# Reshaping a minibinder for programmed cell death protein 5

The target, programmed cell death protein 5: MMNSMLSQILDQNARARLNNLALVKPEKATKVEQMLVTMAQKGQIAERMTEAQLVEVLGKISETSQKTKVKFERRRVMDSDSD

The starting binder, 94 residues long: SEEEEEKYRELLKEAFDEAKENLREAKEENKGKKNGKWIGMFLDQMLEEVDRMEEEYAKLPPTEEVVEKAEEELIDLLDLTGEGYSEKERKLNQ

This is the structural model for those sequences.
């Protein structure tokens, strides 16, 4: 059921890219798939997502992760650098 | 003690607030740009996930261990590819 809906949401190349992610990080791929299905159920999707769009979206979100990680690490360094 | 609990409760709040602020900034930065609609829709759902995570962590005793776990889970949630996604890797895997 989810695979049928994903084929309506993703073009063939985007689907293949997500399948490659599932081989390496299945829990991450499942999260992305769930987000896409939720968007489709809300009627937010007007056309199929291309592979290029998927790659760019994931990259932008990963930049947010790195920014947040740096902030958490800076806080820990300040706490431990008292000597 | 109650002082330590208040300290860690505040640190939890700061961690979740930082994650949400960064997601909101990313949404605004990409508004009206290439793929901004897709980026915004994903970021909205991630904000919902962060809110749900914050609610679950509010049920836990506020300890240093809980704060560290929350920070790790936030980073893991925000990194959808499981590793910093490099520009080079995006191009090579095309």
């Amino acid at each position: 059921m989810m695979n049928s809906m994903l084929s309506q949401i993703l073009d063939q190349n985007a689907r293949a890219r997500l399948n490659n992610l599932a081989l390496v990080k299945p829990e991450k791929a499942t999260k992305v798939e769930q987000m896409l299905v939720t968007m489709a159920q809300k009627g937010q999707i007007a056309e199929r997502m291309t592979e290029a769009q998927l790659v760019e979206v994931l990259g932008k979100i990963s930049e947010t992760s790195q920014k947040t990680k740096v902030k958490f690490e800076r806080r820990r360094v300040m706490d431990s650098d008292s000597d | 003690s109650e002082e330590e609990e208040e300290k860690y409760r505040e640190l939890l709040k700061e961690a979740f607030d930082e994650a949400k602020e960064n997601l909101r900034e990313a949404k605004e930065e990409n508004k009206g740009k290439k793929n901004g609609k897709w980026i915004g829709m994903f970021l909205d759902q991630m904000l919902e996930e962060v809110d749900r995570m914050e609610e679950e962590y509010a049920k836990l005793p506020p300890t240093e261990e809980v704060v560290e776990k929350a920070e790790e889970e936030l980073i893991d949630l925000l990194d959808l590819t499981g590793e910093g996604y490099s520009e080079k890797e995006r191009k090579l895997n095309q």

The site was mostly helical. The binder's second helix covered a hydrophobic patch around the target's Met35, Met39, Val57 and Ile61, while its first and third helices met a lysine- and arginine-rich stretch around the target's Phe72. All structures and binding outcomes here were computed, not measured. Each mutant was built from, and compared with, the best design so far: the incumbent.

## Asn22Asp, Lys37Arg, Glu55Lys and Leu74Ile

If tested, the mutant changing asparagine 22 to aspartate, lysine 37 to arginine, glutamate 55 to lysine and leucine 74 to isoleucine should come out ahead of the starting design. In helix 1, Asp22 kept asparagine's hydrogen bond to the target's Thr68 and added a salt bridge to Lys71, plausibly suiting this positive surface. In helix 2, Arg37 gained a hydrogen bond to the target's Gln44 backbone, while position 55 stayed clear. Ile74, like leucine, touched the target's Phe72. No swap was isolated, and all four went forward in the new incumbent.

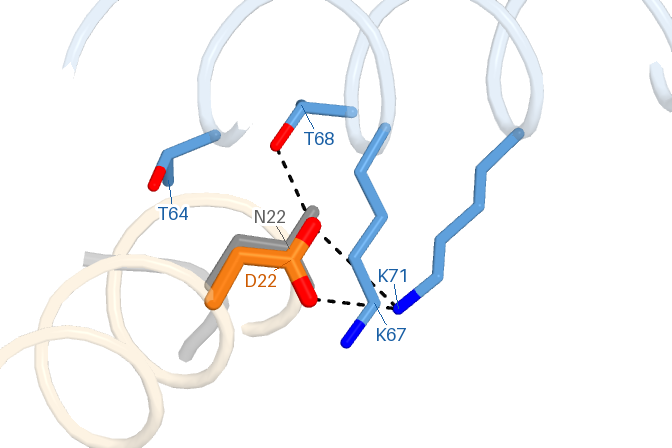
Asparagine 22 to aspartate beside Thr64, Lys67, Thr68 and Lys71, with the old side chain gray, the new one orange and target residues blue. The close-ups each come from a single predicted structure, whose polar contacts are dashed; a bond that most other predictions lack is treated as absent in the text.

## Glu25Phe and Met41Asn

Changing glutamate 25 to phenylalanine and methionine 41 to asparagine seemed to diminish predicted affinity. Helix 1 lost its salt bridge to the target's Lys67, which the uncharged ring only grazed. In helix 2, Asn41 still met the target's Met39 and Gln44, though with less hydrophobic surface to offer.

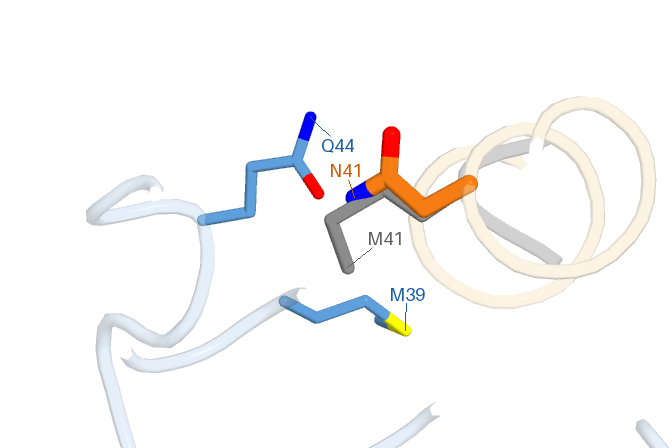
Methionine 41 to asparagine, with the target's Met39 and Gln44.

## Glu68Val and Glu89Ser

Given glutamate 68 to valine and glutamate 89 to serine, the mutant was expected to equal the incumbent in binding. Val68, in helix 3, rested against the target's Arg76, which glutamate had only brushed. Position 89, in helix 4, had no lasting partner either way. The incumbent stayed.

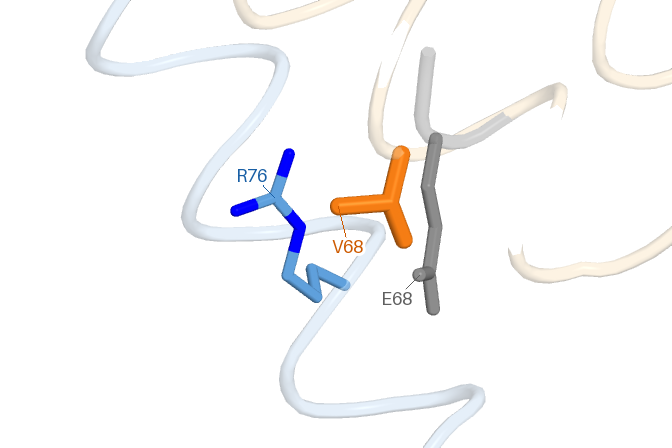
Glutamate 68 to valine, with the target's Arg76.

## Asn30Leu, Ile75Leu, Asp79Ser and Leu80His

If tested, asparagine 30 to leucine, isoleucine 75 to leucine, aspartate 79 to serine and leucine 80 to histidine should together come out far behind the incumbent. Positions 30 and 75 kept their neighbors, but the loop after helix 3 loosened. Leu80 had nestled among the target's Val32, Met35, Leu58 and Ile61, and the more polar histidine left that cluster, a likely cost. Ser79 also lost the backbone hydrogen bond to the target's Lys28.

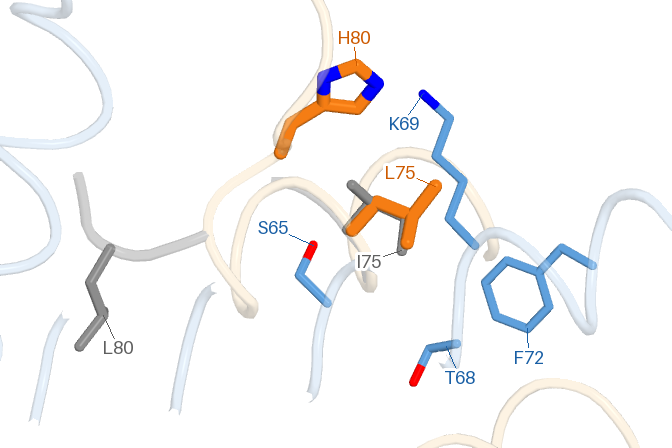
Leucine 80 to histidine and isoleucine 75 to leucine, with the target's Ser65, Thr68, Lys69 and Phe72 and the old binder overlaid on the new pose.

## Ile39Val and Met41Phe

Isoleucine 39 to valine with methionine 41 to phenylalanine seemed to weaken predicted binding. In helix 2, Val39 retained the target's Val57 and Lys60, and Phe41 extended methionine's reach to Thr38 and Lys42. However, the binder's Gln45 lost its hydrogen bond to the target's Met35 backbone, and its Trp38 slipped off Leu36. The ring may have crowded its neighbors.

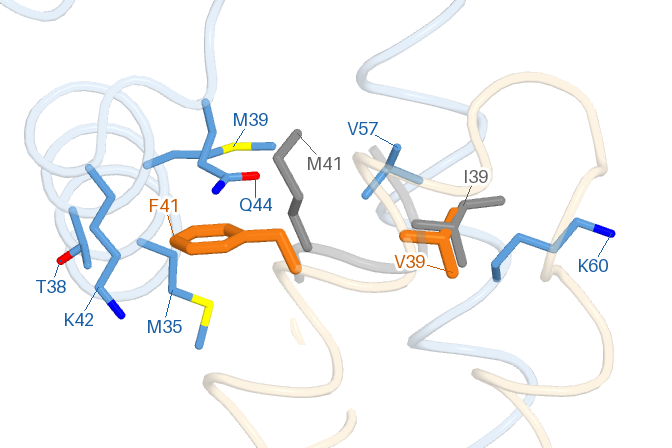
Methionine 41 to phenylalanine and isoleucine 39 to valine, with the target's Thr38, Met39, Lys42, Gln44, Val57 and Lys60.

## Glu18Gln and Leu78Asn

Given glutamate 18 to glutamine and leucine 78 to asparagine, the mutant was expected to match the incumbent. In helix 1, Gln18 traded a salt bridge with the target's Arg75 for contact with Lys71 and Phe72. In helix 3, Asn78 kept the target's Ser65 but lost Thr68. Neither original residue looked essential, though both were retained.

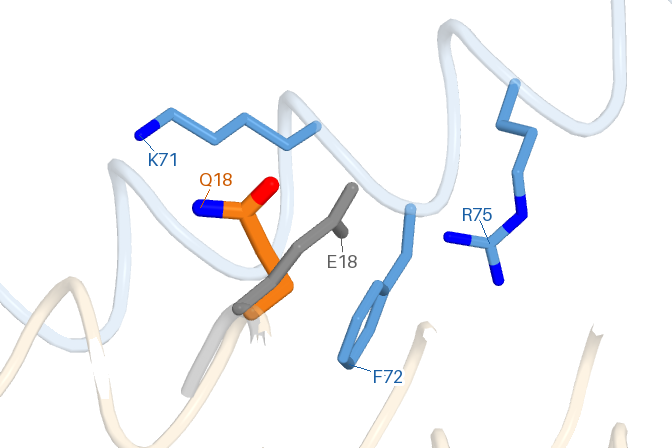
Glutamate 18 to glutamine, with the target's Lys71, Phe72 and Arg75.

## Asn30Gln and Asp79Thr

If tested, asparagine 30 to glutamine with aspartate 79 to threonine should trail the incumbent. Position 30, in helix 1, still only skimmed the target's Lys60. Thr79, like serine earlier, lost the backbone hydrogen bond to the target's Lys28, suggesting that aspartate helped position this loop.

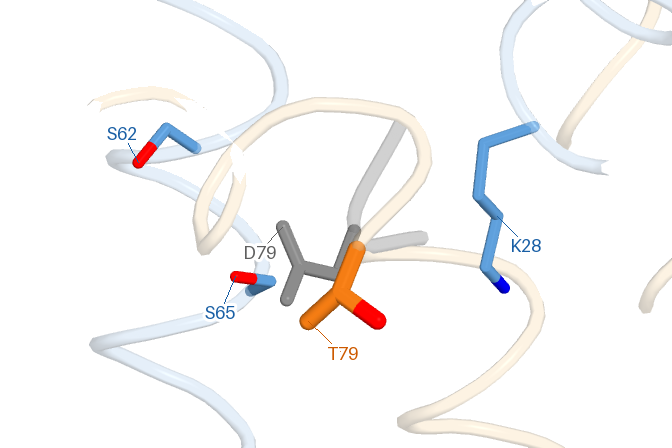
Aspartate 79 to threonine, with the target's Lys28, Ser62 and Ser65.

## Glu25Pro, Phe42Thr, Glu71Thr and Gly82Ala

Changing glutamate 25 to proline, phenylalanine 42 to threonine, glutamate 71 to threonine and glycine 82 to alanine seemed to cut predicted affinity sharply. Phe42, in helix 2, had spanned the target's Val32, Met35, Leu36, Met39, Val57 and Ile61; small, polar threonine reached only Met35 and Ile61. Salt bridges to the target's Lys67, Arg75 and Arg76 vanished with the glutamates, and proline may have strained helix 1. Loop position 82 remained peripheral. The vacated patch probably mattered, but the costs could not be separated.

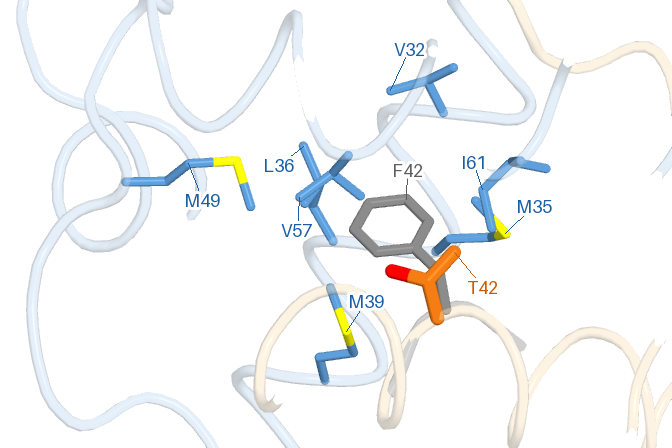
Phenylalanine 42 to threonine, with the target's Val32, Met35, Leu36, Met39, Val57 and Ile61.

## Ala19Glu and Asp76Glu

Given alanine 19 to glutamate and aspartate 76 to glutamate, the mutant was expected to fall short of the incumbent. Glu19, in helix 1, engaged the target's Thr68 and Lys71, apparently at the expense of the binder's Asp22, which lost its Thr68 hydrogen bond. The binder's Glu25 also lost its salt bridge. In helix 3, Glu76 kept the target's Lys28 but approached its like-charged Glu27.

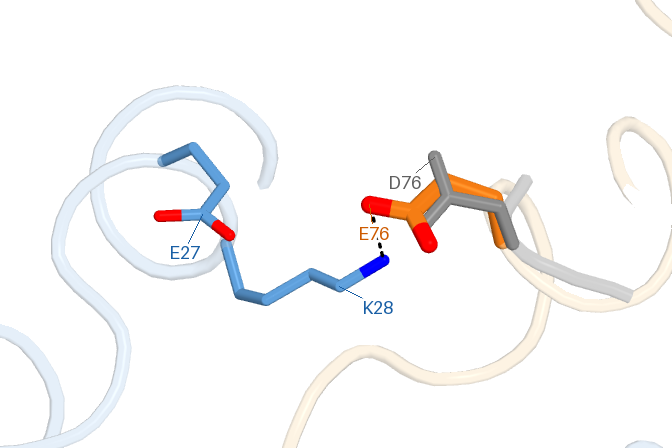
Aspartate 76 to glutamate, with the target's Glu27 and Lys28.

## Asp22Glu, Gln45His, Ile75Tyr and Asp76Trp

If tested, aspartate 22 to glutamate, glutamine 45 to histidine, isoleucine 75 to tyrosine and aspartate 76 to tryptophan should come out behind the incumbent. The longer Glu22 kept the salt bridge to the target's Lys71 but not the Thr68 hydrogen bond. His45 lost the bond to the target's Met35 backbone. Tyr75 left the target's Thr68 and Phe72 for Ser65, and neutral Trp76 could not form a salt bridge with its Lys28.

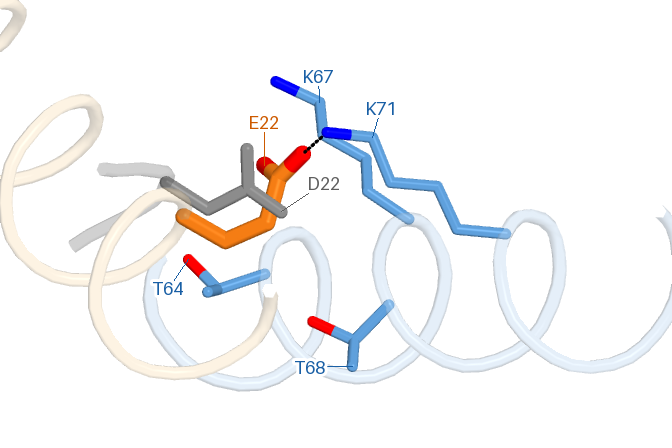
Aspartate 22 to glutamate, with the target's Thr64, Lys67, Thr68 and Lys71.

## Trp38Met, Gln45Gly, Glu72Ala and Leu78Asn

Tryptophan 38 to methionine, glutamine 45 to glycine, glutamate 72 to alanine and leucine 78 to asparagine together seemed to lower predicted affinity. Trp38 had covered the target's Leu36, Met39, Ile45, Met49 and Val57, whereas slimmer methionine met only Met49 and Gln53. Gly45 surrendered glutamine's hydrogen bond. Position 72 had no partner and Asn78 had been tolerated earlier, pointing to the two helix 2 swaps.

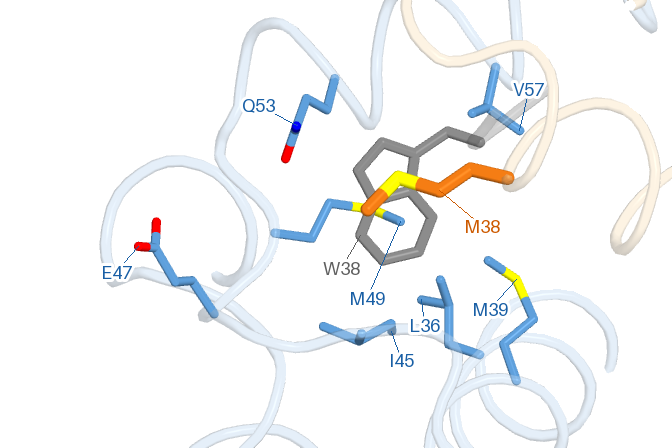
Tryptophan 38 to methionine, with the target's Leu36, Met39, Ile45, Met49, Gln53 and Val57.

## Tyr85His and Glu89Met

Given tyrosine 85 to histidine and glutamate 89 to methionine, the mutant was expected to bind about as well as the incumbent. Neither helix 4 residue had held the target consistently, and His85 merely grazed its Gln66. Neither swap was kept.

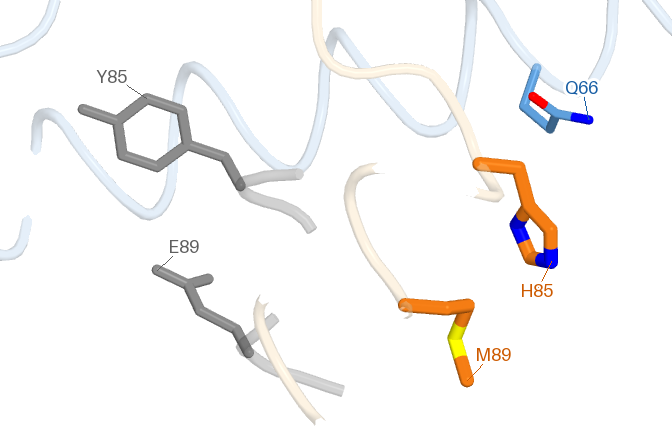
Tyrosine 85 to histidine and glutamate 89 to methionine, with the target's Gln66 and the old binder overlaid on the new pose.

## Asn35Pro, Trp38Lys, Ile75Gly and Leu77Arg

If tested, asparagine 35 to proline, tryptophan 38 to lysine, isoleucine 75 to glycine and leucine 77 to arginine should finish behind the incumbent. Pro35, in the loop before helix 2, lost a hydrogen bond to the target's Gln53. Lys38 made one instead but abandoned most of tryptophan's hydrophobic partners. In helix 3, Gly75 gave up the target's Thr68 and Phe72, and Arg77 found no partner. Lost nonpolar contact was a plausible cause.

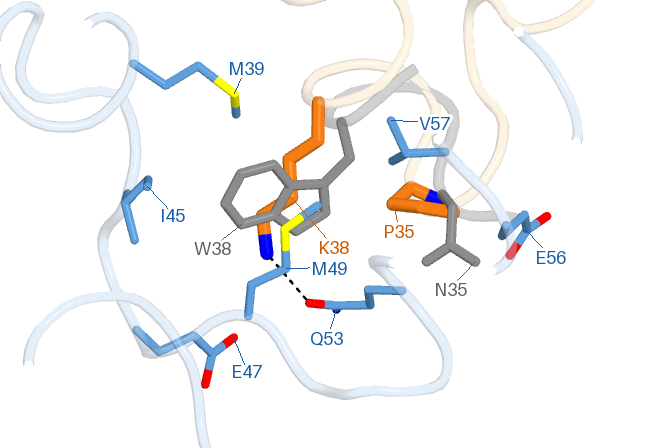
Tryptophan 38 to lysine and asparagine 35 to proline, with the target's Met39, Ile45, Met49, Gln53, Glu56 and Val57.

## Ala19Gln, Asp22Gln, Ile75Tyr and Glu89Val

Changing alanine 19 to glutamine, aspartate 22 to glutamine, isoleucine 75 to tyrosine and glutamate 89 to valine seemed to reduce predicted affinity. Gln19 took over the hydrogen bond to the target's Thr68. Gln22 bonded to the target's Lys71 and Thr64 backbone, but without aspartate's charge. Tyr75 again missed the target's Phe72, and Val89 stayed clear. The new hydrogen bonds apparently did not cover the losses.

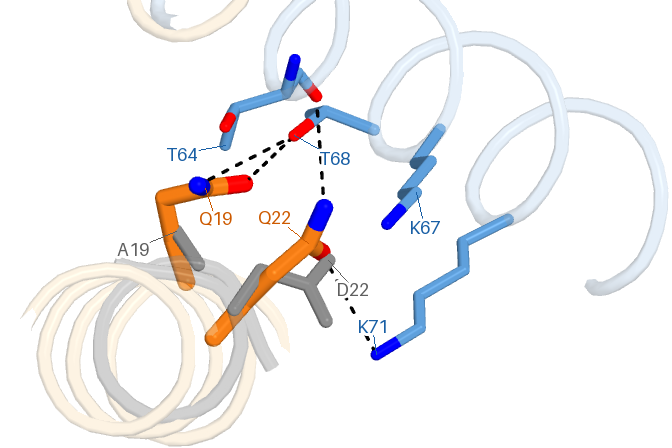
Aspartate 22 and alanine 19 to glutamine, with the target's Thr64, Lys67, Thr68 and Lys71.

## Gln45Gly and Glu89Ala

Given glutamine 45 to glycine and glutamate 89 to alanine, the mutant was expected to bind less well than the incumbent. Gln45 had bonded to the target's Met35 backbone and leaned on Thr38 and Met39. Glycine did neither, and tends to destabilize helices. Since position 89 had tolerated other swaps, position 45 was the likelier cause.

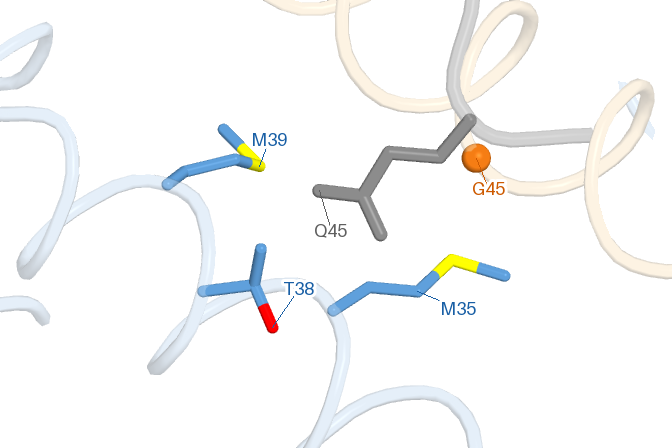
Glutamine 45 to glycine, with the target's Met35, Thr38 and Met39.

## Met46Leu and Glu68Arg

If tested, methionine 46 to leucine with glutamate 68 to arginine should come out ahead of the incumbent. In helix 2, Leu46 met the same target residues as methionine, Met35 and Ile61, perhaps fitting them with less flexibility. Arg68 brought a like charge near the target's Arg76, so the contacts did not explain the gain. Both swaps went forward in the new incumbent.

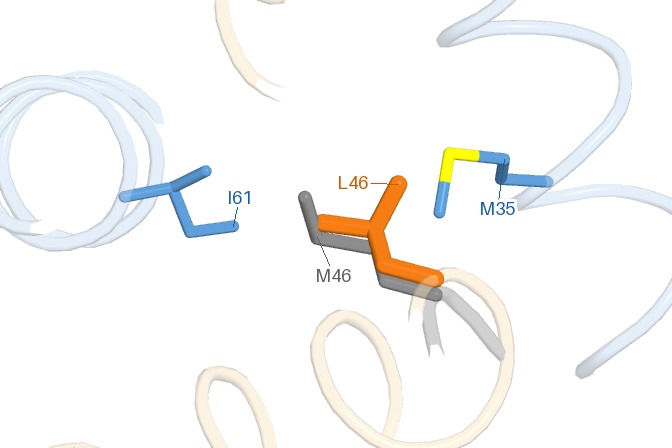
Methionine 46 to leucine, with the target's Met35 and Ile61.

## Leu23Val, Ile39Phe, Asp76Glu and Leu78Phe

Leucine 23 to valine, isoleucine 39 to phenylalanine, aspartate 76 to glutamate and leucine 78 to phenylalanine together seemed to diminish predicted affinity greatly. Phe39 added the target's Ile61 and Phe78 its Thr68, while Glu76 kept Lys28 and Val23 lost a faint touch on Thr64. The binder's Asp22, Asn35 and Trp38 each shed a partner. The bulky rings may have disturbed the fit, though the contacts hardly explained so large a drop.

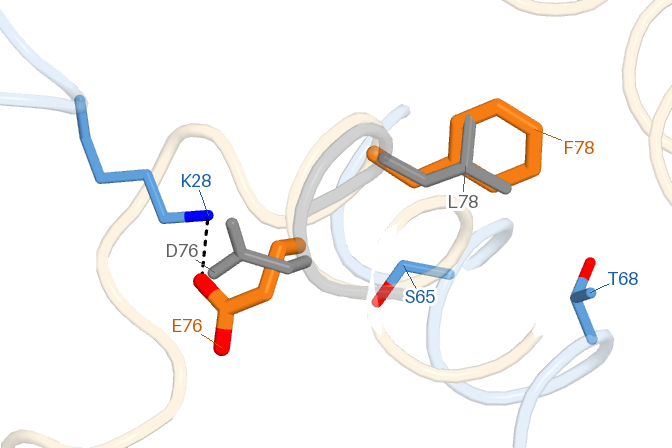
Leucine 78 to phenylalanine and aspartate 76 to glutamate, with the target's Lys28, Ser65 and Thr68.

## The final design and what the target wants

The best design overall: SEEEEEKYRELLKEAFDEAKEDLREAKEENKGKKNGRWIGMFLDQLLEEVDRMEKEYAKLPPTEEVVRKAEEEIIDLLDLTGEGYSEKERKLNQ

It carried Asp22, Arg37, Leu46, Lys55, Arg68 and Ile74, and was predicted to bind far better than the start, with a confidently modelled interface.

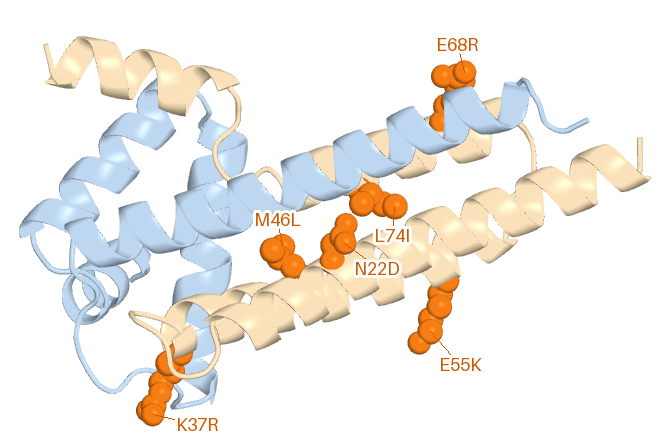
The final complex, with the target pale blue, the binder pale orange and side chains that differ from the start as orange spheres.

The predictions favored a hydrophobic center: large aromatics at binder positions 38 and 42, with Ile39, Met41, Leu46 and Leu80 completing the cover over the target's patch around Met35, Met39 and Ile61. They also favored glutamine at 45, to reach the target's Met35 backbone, and isoleucine at 75, against its Phe72.

Around that center, they favored short acidic side chains: Asp22 for the target's Thr68 and Lys71, and Asp76 and Asp79 near its Lys28. Binder positions 18, 68, 78, 85 and 89 accepted some change, although Tyr85 and Glu89 did reach the target's Arg17 in the final model.

Because swaps always came in groups, these preferences remain inferences. The predictions argued against small or polar replacements at 38, 42 and 80, glycine at 45 or 75, longer side chains at 19, 22 and 76, and new rings at 39, 41 and 75. Added contacts were a poor guide when established ones were lost alongside them.